A phenylalanine on the target's surface, with a tyrosine next in the chain, offers a binder an aromatic patch flanked by aliphatic and acidic side chains. The target is the gamma subunit of NAD-dependent formate dehydrogenase from Celeribacter marinus, and the binder is an 85-residue miniprotein. All structures and binding changes here come from computer prediction, not laboratory measurement.

Target sequence: MSATDPTDDTLSRLIARHRDCEGPLLPILHDMMEAFGHIDEGTYPQLGRALGITRAEIHGVVSFYHDFKTRPNGHHTIKLCRAEACQSVGATETQSALFDRLGLTDFGTTPDGRITVEAVYCLGLCACGPAALVDTQPRGRVSAQSLATEVGA

Starting binder: GRRRRRQRRKLKEYLRTENPKVYKMFSEKELNAMIDFALELLSAGPSGRRRVFRRMKRFFAGSVLKYLLAQGFYYEVKRNRKILS

Computed backbone of the complex, before any changes:
């Protein structure tokens, strides 16, 4: 048994709330939007088992209705340049400080799901290092503070 | 009657403007059936709703996704009945 995710307990209650109604997928998805603010695709296996439908069918429904989001509102992605030139001007220290500010121990997504940090190579911004992308926009001479401020952290 | 015809037009327009993906995915016959099923479900009691859902399932037997979307349309209208007023 893996450790219990608090959202997993909540999801079980939401599913059980609707077990007796016909066609419960949409009511459950709306309750998930109210409870979590988005529909995490990691819930699809549990939803599928409970309702007897496939992950692809759940994805189809979520994709066809505009009311559902699979990421929290205000989600941001930071891609940190790991090219050798950026490392020589302190990109590793910037990475470590950013992880500390965001509560990360490695590249990945923050516990609240709002910020994802990834590695990227060769942005063409080496003269302006340390470099990053915020969502899709290039940034030079970044710091942990400037990046955290830009993504509302 | 004439009230039902007005409600059908309002629901079809709602789909066309607010959910064009669903509107385009379904044939004209399927759209009309989905709308009619939703209106029947809104006026039915509990046992009547079960019978309508069984008819919906048979009508959309060729596509689980279409059946799920048709169920969802009923719940969307139920949540937002002002579409019909």
């Amino acid at each position: 048994m893996s450790a219990t995710d608090p959202t997993d307990d909540t999801l079980s209650r939401l599913i059980a709330r609707h077990r007796d109604c016909e066609g419960p997928l949409l009511p459950i998805l709306h309750d998930m939007m109210e409870a979590f603010g988005h529909i995490d695709e990691g819930t699809y296996p549990q939803l599928g088992r409970a309702l007897g439908i496939t992950r692809a069918e759940i994805h189809g429904v979520v994709s066809f209705y505009h009311d559902f989001k699979t990421r929290p509102n205000g989600h941001h992605t930071i891609k940190l340049c790991r090219a050798e030139a950026c490392q020589s001007v302190g990109a590793t220290e910037t990475q470590s400080a950013l992880f500390d500010r965001l509560g990360l121990t490695d590249f990945g997504t923050t516990p609240d799901g709002r910020i994802t940090v990834e590695a990227v190579y060769c942005l063409g911004l080496c003269a302006c290092g340390p470099a990053a992308l915020v969502d899709t926009q290039p940034r030079g001479r970044v710091s942990a503070q400037s990046l955290a401020t830009e993504v509302g952290a | 009657g004439r009230r039902r015809r007005r409600q059908r037009r309002k629901l079809k327009e709602y789909l066309r403007t607010e959910n064009p993906k669903v509107y385009k995915m379904f044939s004209e016959k399927e759209l009309n059936a989905m709308i009619d099923f939703a209106l029947e479900l809104l006026s039915a009691g509990p046992s009547g709703r079960r019978r309508v859902f069984r008819r919906m399932k048979r009508f959309f037997a060729g596509s689980v996704l279409k059946y799920l979307l048709a169920q969802g349309f009923y719940y969307e209208v139920k949540r937002n009945r002002k579409i019909l007023s």

Each design makes substitutions in the working design, the best binder so far.

## Design 1: Q71H

What happens when Q71H replaces the glutamine in binder helix 5 that rests against target G23?

Predicted affinity decreases sharply, and no reliable bound structure emerges. Glycine lets a neighbor approach the backbone closely, and a rigid ring may fit there less easily than flexible glutamine. Q71 stays.

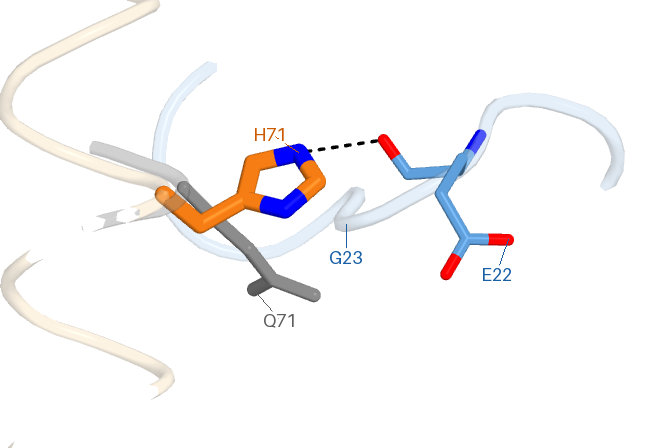
Q71H near target E22 and G23, with the old side chain gray, the new one orange and target residues blue. Here and below, any dashes link polar atoms that lie close in one sampled model; the description keeps to bonds found in a majority of the models.

## Design 2: L69N

Binder L69 lies against target V61, F64 and Y65, and its backbone hydrogen-bonds to Y65. How does L69N fare?

The decrease in predicted affinity is large, and the binder cannot be placed with confidence. Asparagine probably makes a poor partner for this hydrophobic cluster, where burying an amide costs hydrogen bonds to water. Leucine is kept.

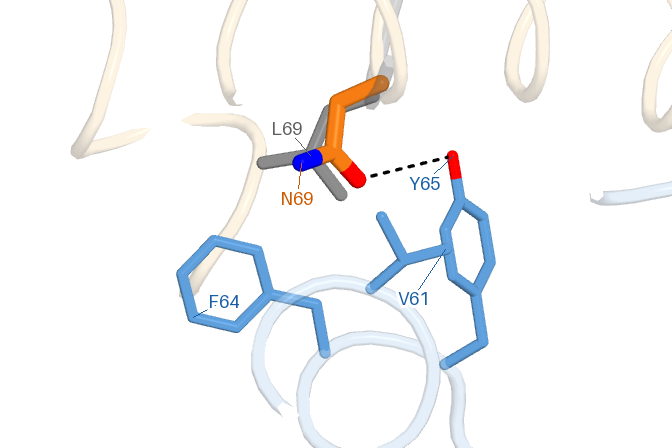
L69N beside target V61, F64 and Y65.

## Design 3: L68S

What does L68S do to the neighboring binder leucine, which touches target I53 and V61?

It causes a steep decrease in predicted affinity, leaving the binding mode uncertain. Serine is likely too short and polar to cover these two aliphatic side chains, and L68 remains.

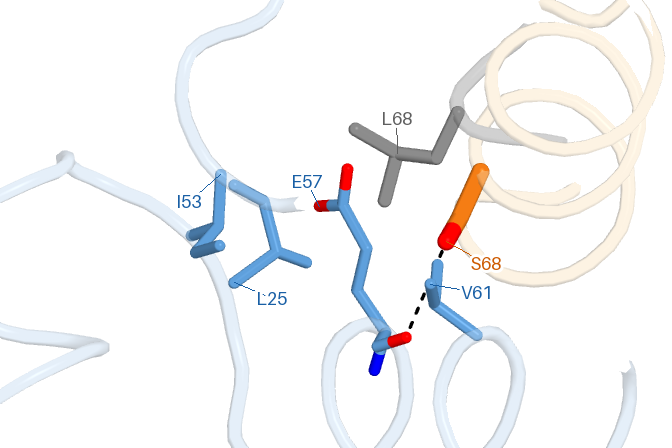
L68S with target L25, I53, E57 and V61.

## Design 4: V22W/L69F

Binder V22, in helix 2, shares target F64 with L69, which also touches V61 and Y65. What follows from enlarging both with V22W/L69F?

Predicted affinity decreases. W22 meets target Y65, while F69 touches G60, V61 and F64 but loses Y65 and the backbone hydrogen bond. Binder K21 loses F64, and binder L65 gains target E57. The larger rings may disturb the fit, though neither can be blamed alone. Both are dropped.

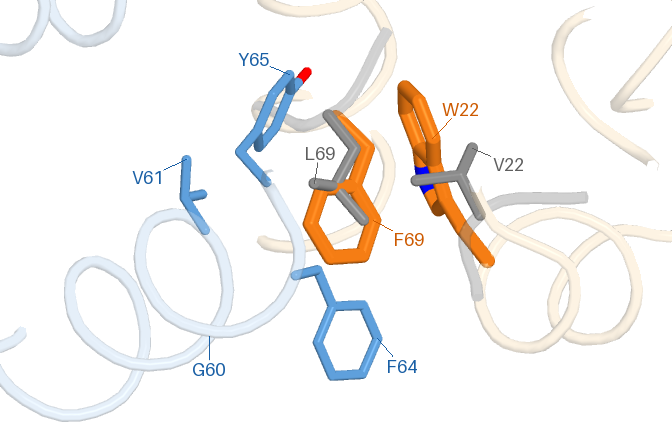
V22W/L69F around target G60, V61, F64 and Y65.

## Design 5: R79E

Binder R79, in helix 5, leans on target H30. What is the effect of reversing its charge with R79E?

Predicted affinity decreases greatly, with no dependable model of the complex. Glutamate has less reach than arginine and may be repelled by the site's acidic residues. The working design is unchanged.

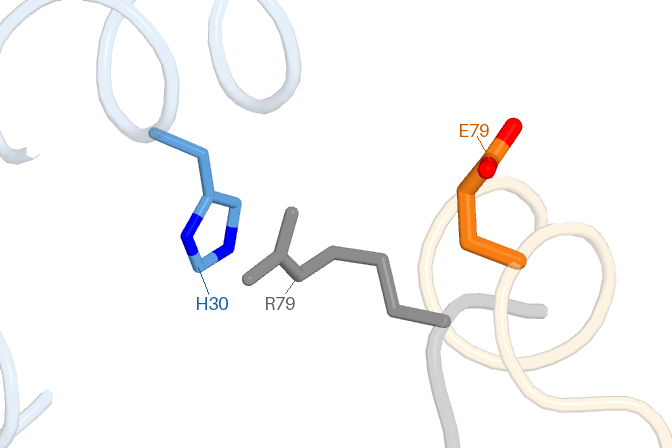
R79E next to target H30.

## Design 6: L68Y/R79F

How do aromatic rings serve in L68Y/R79F, replacing the binder's contacts with target I53 and V61 and with H30, respectively?

The result is a large decrease in predicted affinity and no trustworthy bound arrangement. Tyrosine might crowd the leucine's space, and phenylalanine removes a positive charge, but their effects cannot be separated. Neither is adopted.

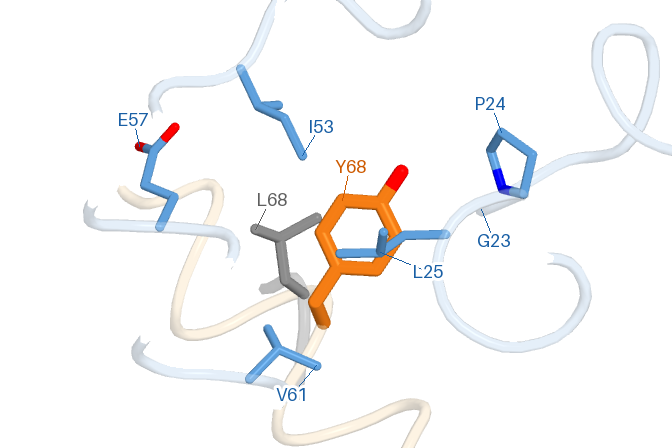
L68Y, one of the two substitutions, with target G23, P24, L25, I53, E57 and V61.

## Design 7: R79Q

What if R79Q puts a neutral, polar side chain where the binder's arginine meets target H30?

Predicted affinity decreases, though less than with glutamate. Q79 makes no lasting contact with the target. Every replacement tried here is shorter and lacks the positive charge, suggesting that reach, charge or both matter. Arginine stays.

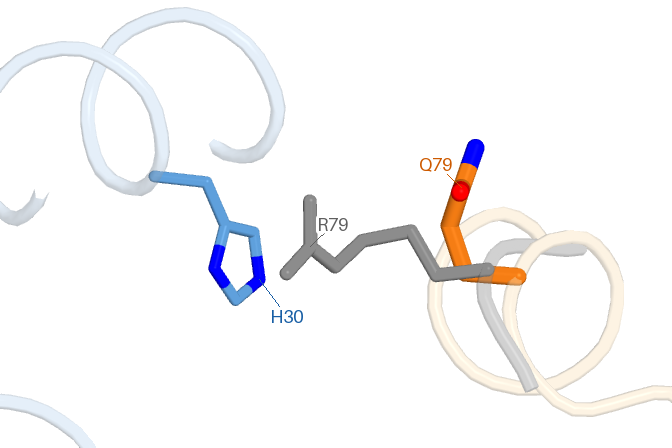
R79Q near target H30.

## Design 8: M25A

Binder M25, in helix 2, sits against target F64. What comes of trimming it with M25A?

Predicted affinity increases, and M25A enters the working design. Alanine still touches F64. Binder V22 gains target Y65, binder L65 gains F64, and binder E76 forms a hydrogen bond to target H30. The smaller side chain may let the surrounding helices settle closer.

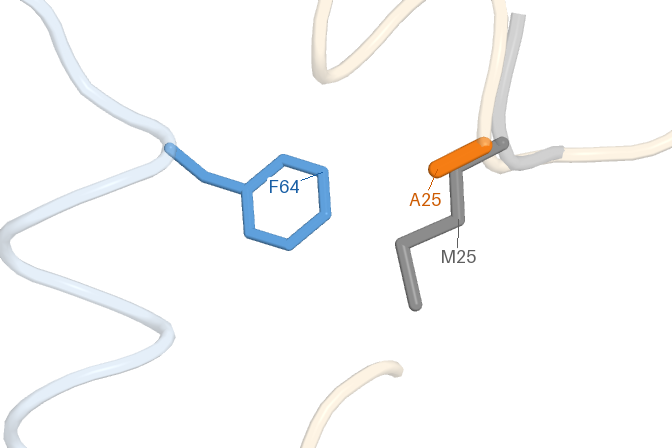
M25A against target F64.

## Design 9: E76Q

Binder E76 touches target L26 and Y65, hydrogen-bonds to H30 and lies near the like-charged D67. What does E76Q change?

It brings an increase in predicted affinity and is carried forward. Q76 keeps Y65 and hydrogen-bonds to D67, although the L26 and H30 contacts are absent in this model. The amide probably helps by replacing repulsion between two carboxylates with a hydrogen bond, at almost the same size.

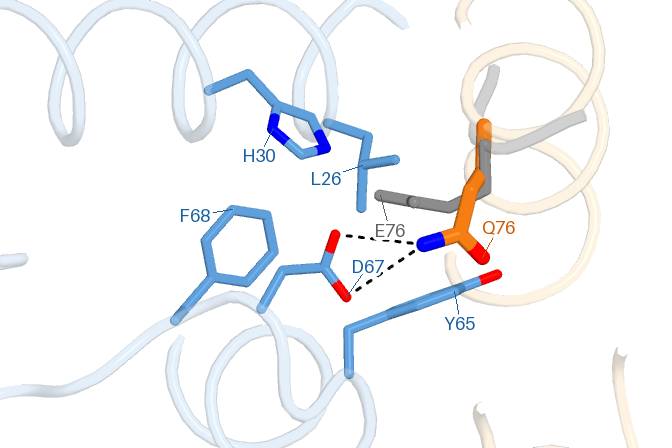
E76Q among target L26, H30, Y65, D67 and F68.

## Design 10: K21Y

In binder helix 2, K21 lies against target F64. How does a ring compare in K21Y?

Here predicted affinity decreases, so lysine is retained. Y21 still touches F64, but binder N19 loses its hydrogen bond to target H66. Accommodating the ring may shift the nearby binder loop.

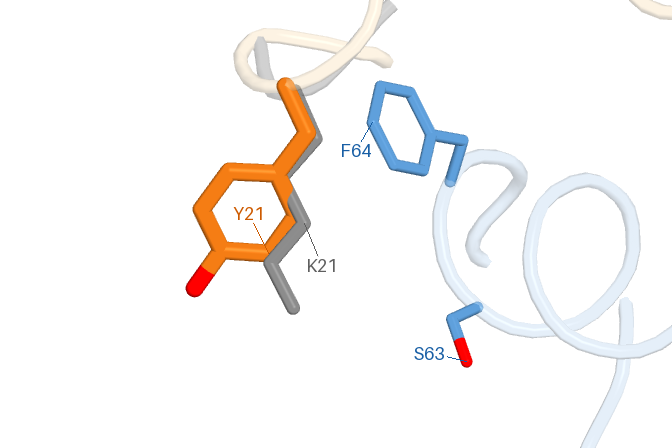
K21Y near target S63 and F64, with the old binder overlaid on the new pose.

## Design 11: L65A

Binder L65, in helix 5, covers target G60 and F64. What does shortening it with L65A do?

A decrease in predicted affinity follows, and leucine stays. A65 has no persistent target contact. Because glycine contributes no side chain, the binder probably has to supply the bulk that fills this space.

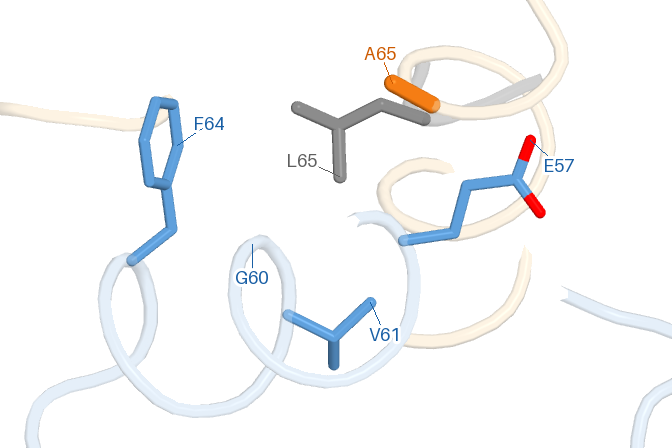
L65A with target E57, G60, V61 and F64.

## Design 12: R50K/V64N

Binder R50, in helix 4, grazes target E22, while binder V64, in helix 5, touches target E57. What is the result of R50K/V64N?

Predicted affinity is essentially unchanged, and the pair is not kept. K50 has no consistent contact, N64 adds a hydrogen bond to E57, and binder R79 gains a salt bridge with target E34. These polar contacts may only replace interactions with water, or offset a loss elsewhere.

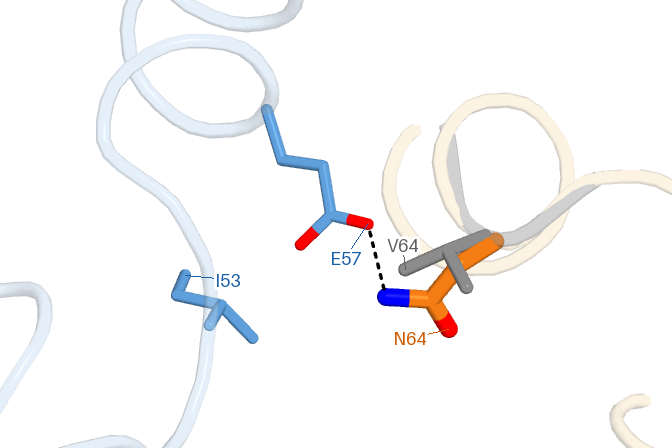
V64N, from R50K/V64N, beside target I53 and E57.

## Design 13: T17V/V64N

What about T17V/V64N, which changes the same contact with target E57 along with a threonine in binder helix 1 that has no regular target partner?

Predicted affinity holds about level. V17 also stays clear of the target, and N64 again touches and hydrogen-bonds to E57. That bond has now appeared twice without a net benefit. The working design stands.

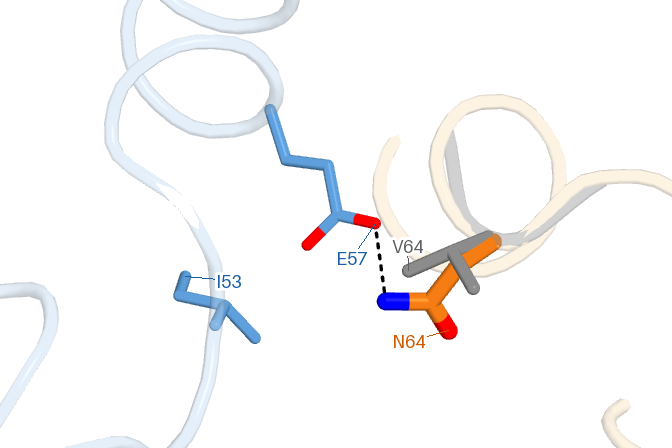
V64N, from T17V/V64N, beside target I53 and E57.

## Design 14: Y75H

Binder Y75, in helix 5, rests on target L26 and P27 and hydrogen-bonds to the backbone of E22. How does Y75H compare?

There is little change in predicted affinity, and tyrosine remains. H75 preserves those contacts and adds a hydrogen bond to the backbone of target G23. Either polar ring seems able to combine packing with backbone bonding.

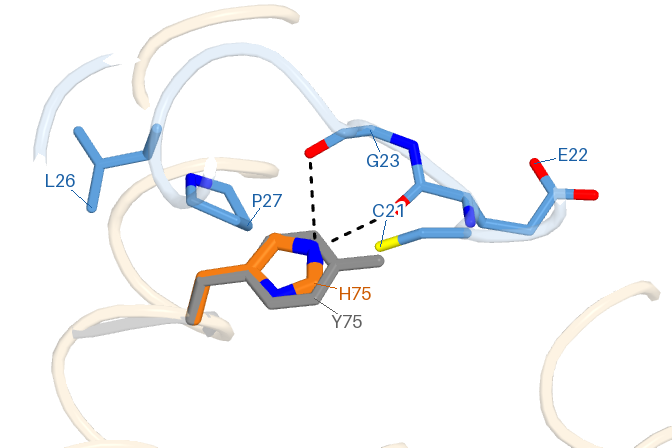
Y75H with target C21, E22, G23, L26 and P27.

## Design 15: T17V/N19Y

Binder N19, in the loop after helix 1, touches target Y65 and hydrogen-bonds to H66, while binder T17 has no stable contact. What does T17V/N19Y do?

Predicted affinity increases, and both substitutions join the working design. Y19 spreads over target Y65, H66 and D67 and hydrogen-bonds to D67. Binder E18 gains a hydrogen bond to H66, while binder L68 loses a contact with target E57. Tyrosine's broader coverage is the likelier cause, since V17 still makes no steady contact, but N19Y is never tested alone.

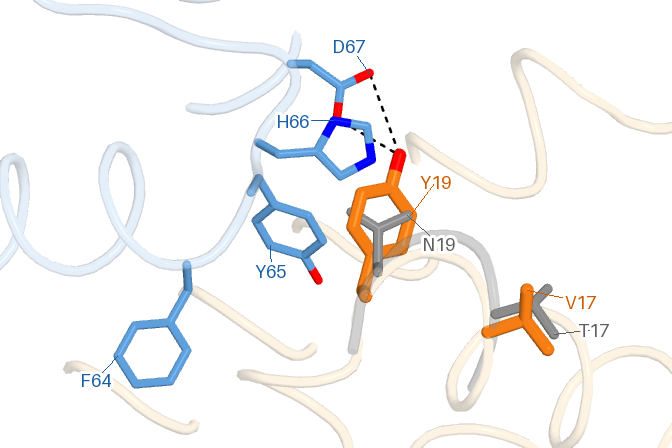
T17V/N19Y near target F64, Y65, H66 and D67.

## Design 16: F73A

Binder F73, in helix 5, hydrogen-bonds to target Y65 through its backbone. What happens when F73A removes the ring?

Predicted affinity stays much the same, and F73 is kept. A73 preserves the bond, which probably explains the tolerance. Binder F53 gains target G23, and binder L68 gains target L25 and E57, with no net advantage.

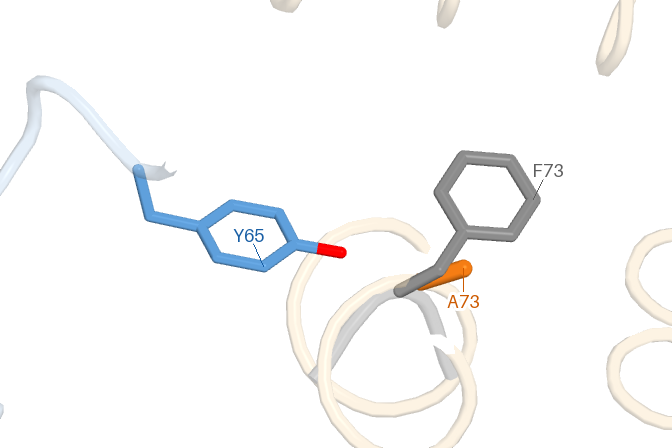
F73A beside target Y65, with the old binder overlaid on the new pose.

## What the target wants

The best binder is design 15, carrying T17V/N19Y/M25A/E76Q. Its predicted affinity is far higher than at the start, and its interface is modelled with confidence.

Final binder: GRRRRRQRRKLKEYLRVEYPKVYKAFSEKELNAMIDFALELLSAGPSGRRRVFRRMKRFFAGSVLKYLLAQGFYYQVKRNRKILS

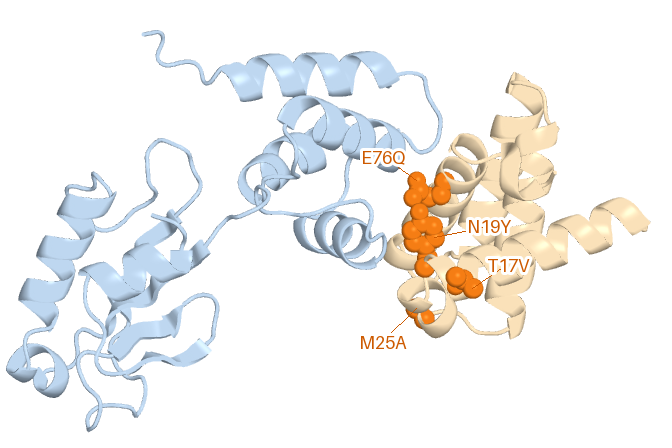
The final complex, with the target pale blue, the binder pale orange and side chains that differ from the start as orange spheres.

The predictions favor leucines at binder positions 65, 68 and 69 to cover target I53, G60, V61, F64 and Y65. Around F64, they prefer a small residue at binder position 25 and lysine over tyrosine at 21. Near target D67, they favor neutral hydrogen-bonding partners: glutamine at binder position 76 and probably tyrosine at 19. Binder Q71 against target G23 and binder R79 against target H30 are best preserved.

Binder position 75 accepts tyrosine or histidine, 73 can lose its ring, and 64 appears to tolerate asparagine. The predictions argue against acidic residues at binder positions 76 and 79, against shrinking the three leucines or making them polar, and, less certainly, against crowding the hydrophobic patch with larger rings.